# Tuning a minibinder against an aldehyde-activating protein

How can a small helical protein fit a surface where hydrophobic side chains, charges of both signs and exposed backbone lie side by side? The strands and loops of this site on an aldehyde-activating protein from Alphaproteobacteria pose that problem for an 89-residue minibinder. All structures and outcomes here are computed predictions, not measurements.

Target sequence: MRYKTQNDPLRVTIYHCKFCQRATGAAYMVEPIFRETDLQITKGSSAAYDHCSGGSGKLVHIHFCAVCGTKLYLTFERFADVCGVFAGTFDDPNWFDIKPENSKHIFIDVARHETILPPNVACFSEHAMRNDGTPLEPVVFDQPQIVSSRPL

Starting binder: GDPHLEAMLREARDYPEAREQIRLLHDRARRFVRRRGARLSPASKEAYIAHQKNELLFFLRRRFPGMPPELARRLAEMMREATAALFRQ

In silico complex, binder last:
């Protein structure tokens, strides 16, 4: 299955939550976010699996290739106007930049241990905002940080 | 009070939810700068400033798709300037 984007991503979220670890089978998801209308399916067929978020109770629709099983992008009951792409599934995974000004790391408190968190980017223990819109406080590191199981 | 905040609120006068989010994001910036500002390197300050601009732009683009794109970009740039000004105080 193939798809095409019309614009640069609205932002790139580096998502460390347990759902994203399971969904990718990796330490985190690199998730460029697009308006739904900016993403166009150009070839193939997809299937969807509905995951119920433990936090919000809302569905996350995982779209995957019906032929090979590759997970491709997420759509959201909670955010009907955007989609999140599994960045590694683009034909050219480097077509967009990840910069401090267009990215953030979220759910870093449950990040895979020994993950290196970059300096000079906003990092959050959960989402950047609560469901009611209340902004949460970021941490911005001056040096790379290694996620550790032990307090120092 | 803060002339940067007041300017943003005037620009967003027709969007009550946008005005409220602007207040919340500006207040978050004020608290962050008070707690952390003196200890941040220049690069970390610029990263935080860029994050504040991008958070507002994403909110406006998502929540108000009918807002003129140039207004959304102008409000986001004003948030960048407002946040930068907090570090200079």
């Amino acid at each position: 299955m193939r798809y095409k984007t019309q614009n640069d991503p609205l932002r790139v979220t580096i998502y460390h939550c347990k759902f994203c670890q399971r969904a990718t089978g990796a330490a985190y998801m690199v998730e460029p976010i697009f308006r739904e209308t900016d993403l166009q399916i150009t070839k193939g067929s997809s299937a969807a699996y509905d995951h119920c978020s433990g936090g919000s109770g809302k569905l996350v629709h995982i779209h995957f290739c019906a032929v090979c099983g590759t997970k491709l992008y997420l759509t959201f009951e909670r955010f009907a106007d955007v989609c999140g792409v599994f960045a590694g599934t683009f034909d050219d995974p480097n077509w967009f930049d990840i910069k401090p000004e267009n990215s953030k790391h979220i759910f870093i408190d449950v990040a895979r241990h020994e993950t290196i968190l970059p300096p000079n980017v906003a990092c959050f223990s959960e989402h950047a905002m609560r469901n009611d819109g209340t902004p949460l406080e970021p941490v911005v590191f001056d040096q790379p940080q290694i996620v550790s199981s032990r307090p120092l | 009070g803060d002339p940067h905040l007041e300017a943003m609120l005037r620009e967003a006068r027709d969007y009550p939810e946008a005005r409220e989010q602007i207040r919340l994001l500006h207040d978050r910036a004020r608290r962050f700068v008070r707690r952390r500002g003196a200890r941040l390197s220049p690069a970390s300050k610029e990263a935080y400033i860029a994050h504040q601009k991008n958070e507002l732009l994403f909110f406006l683009r998502r929540r108000f798709p009918g807002m003129p794109p140039e207004l959304a970009r102008r409000l986001a740039e004003m948030m960048r300037e407002a946040t930068a000004a907090l570090f200079r105080q």

Each step makes substitutions in the template, the best binder so far, and is judged against it.

## Step 1: L40Y+F58L

Does L40Y+F58L change the binder's hold on the target? Yes, it is predicted to lose hold.

In the template, loop residue Leu40 grazes target Val140 and Asp142, while Phe58 on helix 3 rests against target Leu10, Arg11 and Ile33. The variant cannot be placed reliably. Leucine may cover that patch less well than a ring, but either substitution could be responsible.

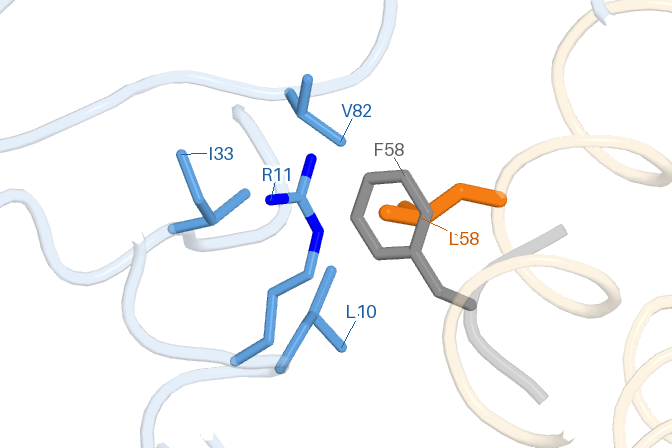
F58L beside target Leu10, Arg11 and Ile33, with the old side chain gray, the new one orange and target residues blue. These views use one predicted model apiece and draw its polar contacts as dashes; the discussion ignores those that don't recur across predictions.

## Step 2: Q21L+E55Y

Can Q21L+E55Y be regarded as beneficial? No, it is predicted to be detrimental.

Binder Gln21 on helix 2 hydrogen-bonds to the backbone of target Gly133, and Glu55 on helix 3 forms salt bridges with target Arg11 and Lys104. Leucine's side chain cannot donate that bond and tyrosine lacks the charge, either of which may explain why no dependable complex emerges.

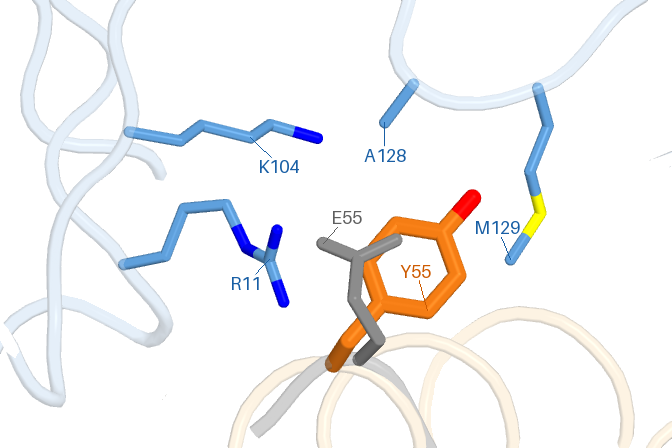
E55Y laid onto the template's pose, near target Arg11 and Lys104.

## Step 3: Q21D+L25E

Is Q21D+L25E an upgrade? No, it is a predicted downgrade.

On helix 2, Gln21 bonds to target Gly133 and Leu25 lies against target Pro135. With both replaced, the binding mode is uncertain. Carboxylates probably suit neither a backbone carbonyl nor a nonpolar ring, though their separate effects are unknown.

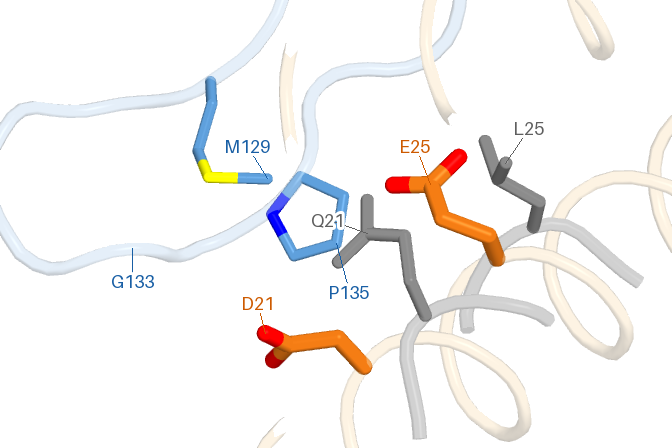
Q21D+L25E near target Met129, Gly133 and Pro135.

## Step 4: R62K

Is R62K beneficial, detrimental or neutral? Detrimental, by prediction.

Arg62 on helix 3 leans on target Phe79 and Val82, whereas the lysine variant finds no convincing placement. Both side chains are positive, so shape may matter more than charge beside these hydrophobic residues.

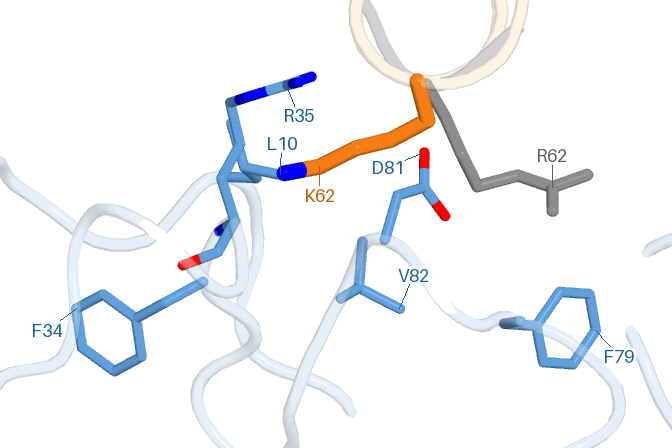
R62K laid onto the template's pose, near target Phe79, Asp81 and Val82.

## Step 5: R36H+S44E

Does R36H+S44E retain, exceed or fall short of the template's binding? It is predicted to fall short.

Arg36 on helix 2 only brushes target Val139, but Ser44 on helix 3 hydrogen-bonds to target Asn120 and Asp142. The variant's position is unresolved. Glutamate may repel that aspartate, although the histidine could also contribute.

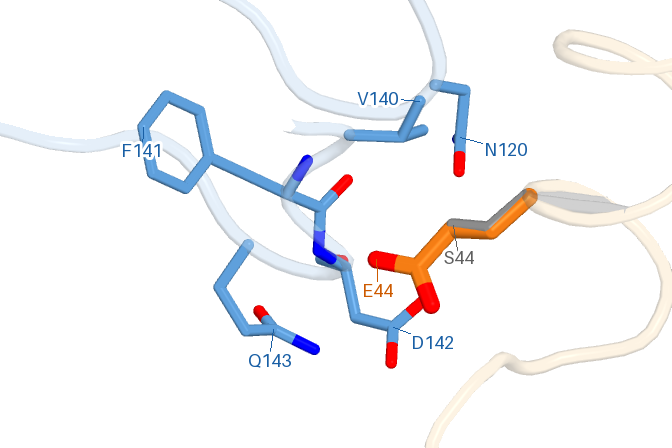
S44E laid onto the template's pose, near target Asn120 and Asp142.

## Step 6: R62V

With R62V swapped in, does the binder hold on any differently? Yes, it is predicted to hold on better.

Val62 keeps arginine's contact with target Phe79, though not with Val82. Elsewhere, binder His51 meets target Lys104, and binder Arg61 comes near the like-charged target Arg35. A compact hydrophobic group plausibly suits this patch better than either arginine or lysine. R62V joins the template.

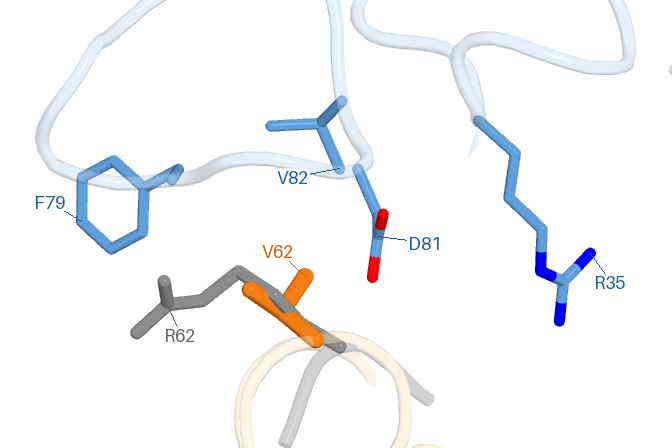
R62V near target Arg35, Phe79 and Val82.

## Step 7: Q21L+R31K

Does Q21L+R31K benefit engagement of the target? No, its computed effect is detrimental.

On helix 2, Gln21 bonds to target Gly133 and Arg31 pairs with target Glu137 in the starting design. The variant yields no trustworthy arrangement. Lysine keeps the charge while leucine gives up hydrogen bonding, which casts suspicion on Q21L without isolating it.

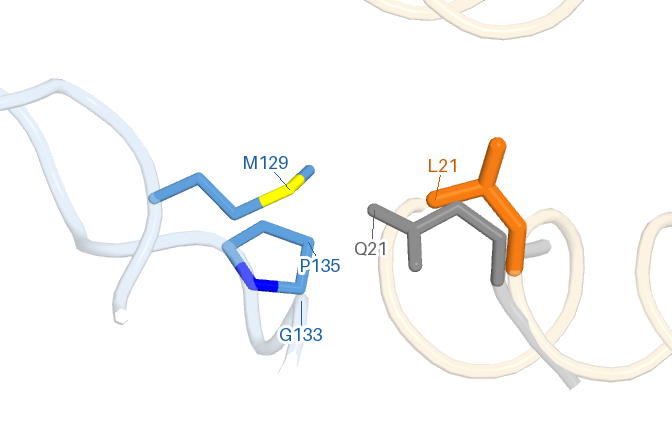
Q21L near target Met129, Gly133 and Pro135.

## Step 8: R28A

Is R28A an upgrade? Yes, a large predicted upgrade.

Arg28 on helix 2 spans target Pro135, Glu137 and Pro138 and hydrogen-bonds to the backbone of Leu136. Alanine keeps only the Pro135 contact. Binder Ala43 now meets target Asn120, while binder Phe32 and His51 lose target Val140 and Lys104, respectively.

These contacts do not readily explain the gain. Perhaps a small, helix-favoring residue lets the helix settle more easily against the target loop. R28A is carried forward.

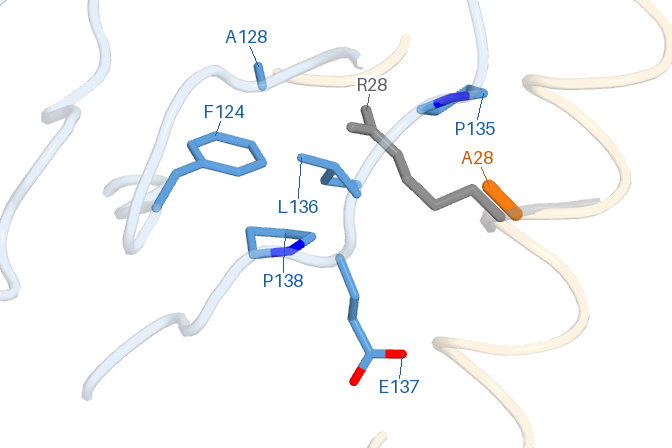
R28A near target Pro135, Leu136, Glu137 and Pro138.

## Step 9: R39S

Which label fits R39S: beneficial, detrimental or neutral? Neutral, as modelled.

Arginine and serine alike make only glancing contact with target Asp142 from this end of helix 2, so there seems little to gain or lose. The template keeps Arg39.

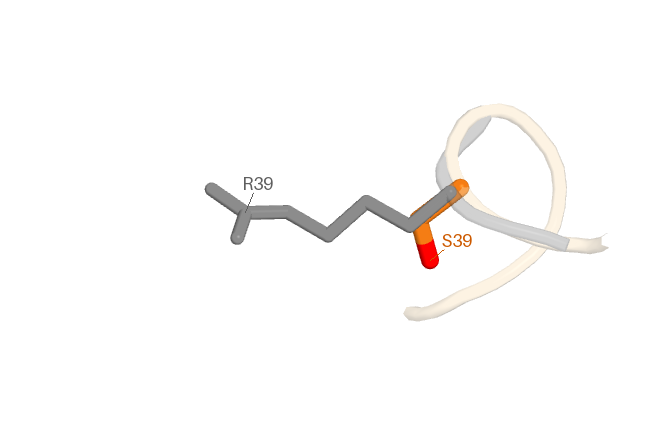
R39S, with no target residue close enough to be drawn.

## Step 10: A47G+R61Q

Does A47G+R61Q match, exceed or trail the template's binding? It is predicted to exceed it.

Both positions lie on helix 3. Ala47 rests on target Asn120, which glycine only skims. Arg61 touches target Leu10 but sits near the positive target Arg35; Gln61 loses the former contact and has a backbone hydrogen bond to that arginine. Binder Tyr48 also gains target Val140. Relief of charge repulsion is a plausible cause, but neither substitution is tested alone. Both enter the template.

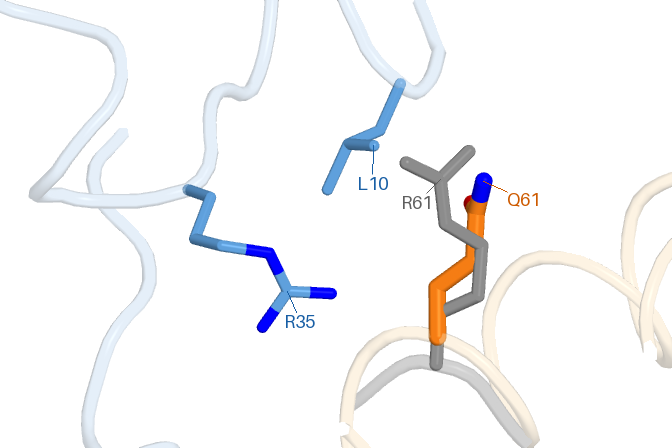
R61Q near target Leu10 and Arg35.

## Step 11: R39N

Does R39N alter the binder's hold? Not really; the predicted hold is about the same.

Like arginine, Asn39 scarcely reaches target Asp142, again suggesting a peripheral position. The template is unchanged.

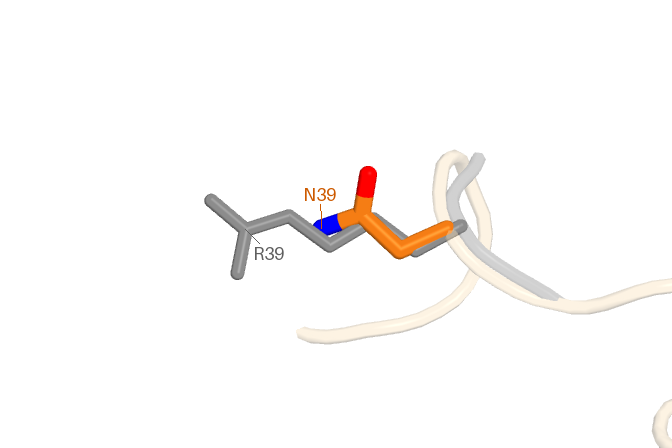
R39N, with no target residue near enough to show.

## Step 12: S44Y

Can S44Y be counted as beneficial? No, it is predicted to be strongly detrimental.

Binder Ser44 hydrogen-bonds to target Asn120, Asp142 and the backbone of Phe141. Tyrosine instead bonds to the backbone of target Pro138 and lies against Val139 and Val140. Binder Asn54 gains target Asn102, but binder Leu24, Phe32 and Ser41 lose contacts with target Pro135, Pro138 and Asp142, respectively. The bulky ring probably shifts the binder out of position.

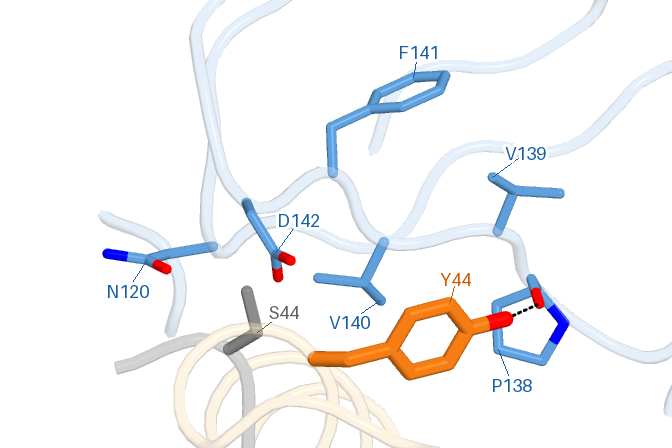
S44Y near target Asn120, Pro138, Val140 and Asp142.

## Step 13: L40N+H51V

Is L40N+H51V an upgrade? No, it is a steep predicted downgrade.

His51 on helix 3 contacts target Ala122 and Phe124, while valine reaches only Ala122. Asn40 loses leucine's faint touch on the target. Binder Phe32, Ser41 and Ala43 also shed contacts, although Asn54 gains one with target Glu101. Losing the histidine ring may be costly, but this pair cannot establish that.

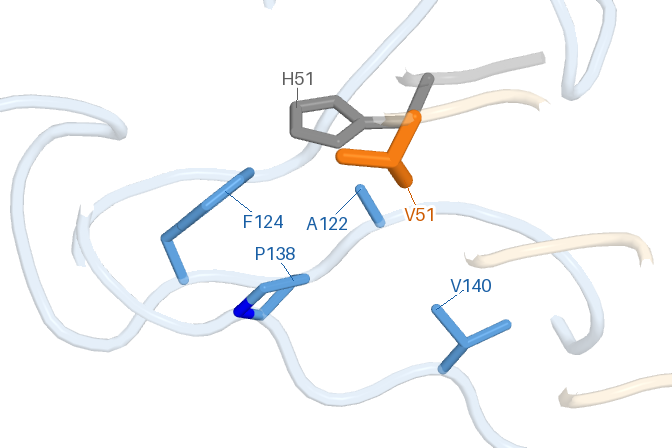
H51V near target Ala122 and Phe124.

## Step 14: Q21R

Is Q21R best called beneficial, detrimental or neutral? Neutral, according to the prediction.

Binder Arg21 hydrogen-bonds to the backbone of target Gly133 just as glutamine does, suggesting that either long donor serves. Gln21 stays in the template.

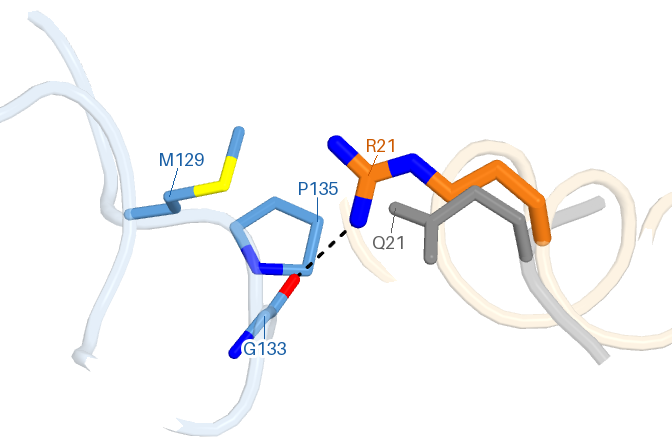
Q21R near target Met129, Gly133 and Pro135.

## Step 15: A43R

Does A43R retain, exceed or fall short of the template's binding? It is expected to retain it.

Ala43, early in helix 3, sits against target Asn120, which arginine hardly touches. That contact appears dispensable, and the substitution is not adopted.

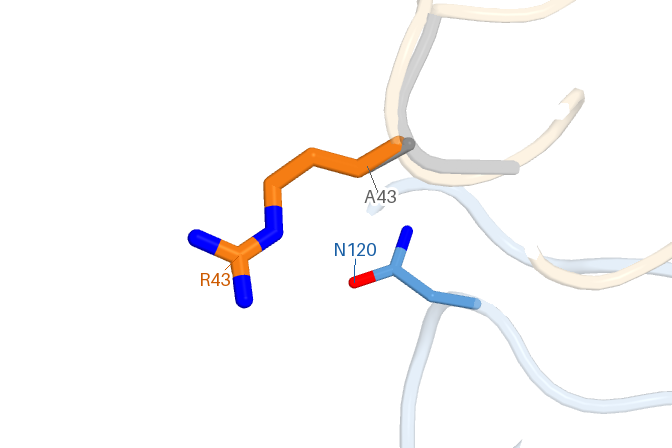
A43R near target Asn120.

## Step 16: H51I

If we swap in H51I, does the hold change? Yes, the predicted hold is far weaker.

Ile51 keeps target Ala122 and adds Lys104 but loses Phe124, while binder Ser44 gains a backbone hydrogen bond to target Asn120. Valine at this position also misses Phe124, suggesting that branched aliphatic groups cannot replace histidine's flat ring.

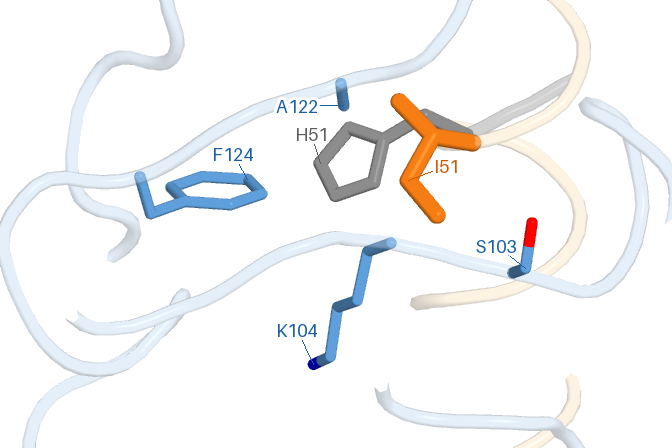
H51I near target Lys104, Ala122 and Phe124.

## What this target wants

The best design carries R28A+A47G+R61Q+R62V. It ranks far above the start, and its interface is predicted with confidence.

Final binder: GDPHLEAMLREARDYPEAREQIRLLHDAARRFVRRRGARLSPASKEGYIAHQKNELLFFLQVRFPGMPPELARRLAEMMREATAALFRQ

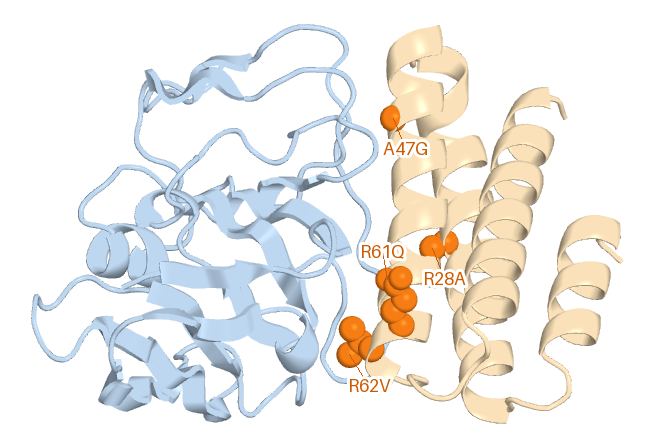
The final complex, with the target pale blue, the binder pale orange and side chains that differ from the start as orange spheres.

On binder helix 2, the predictions favor a long hydrogen-bond donor at position 21 for target Gly133, and nonpolar Leu24, Leu25 and a small Ala28 around target Pro135. Binder Phe32 covers target Pro138, while binder Arg35 and Arg36 pair with target Glu137.

On helix 3, they favor a small polar Ser44 beside target Asn120 and Asp142, the His51 ring against target Phe124, and a compact hydrophobic Val62, which touches target Val82 in the final model. Evidence from paired substitutions is less direct, but supports an acidic Glu55 for target Arg11 and Lys104, an aromatic Phe58 for target Leu10 and Ile33, and a neutral Gln61 beside target Arg35.

Binder positions 39 and 43 tolerate the substitutions tried. The predictions disfavor arginine at 28, bulk at 44, branched aliphatic residues at 51 and long positive side chains at 62, and, less certainly, acids at 21 and 25 or leucine at 21.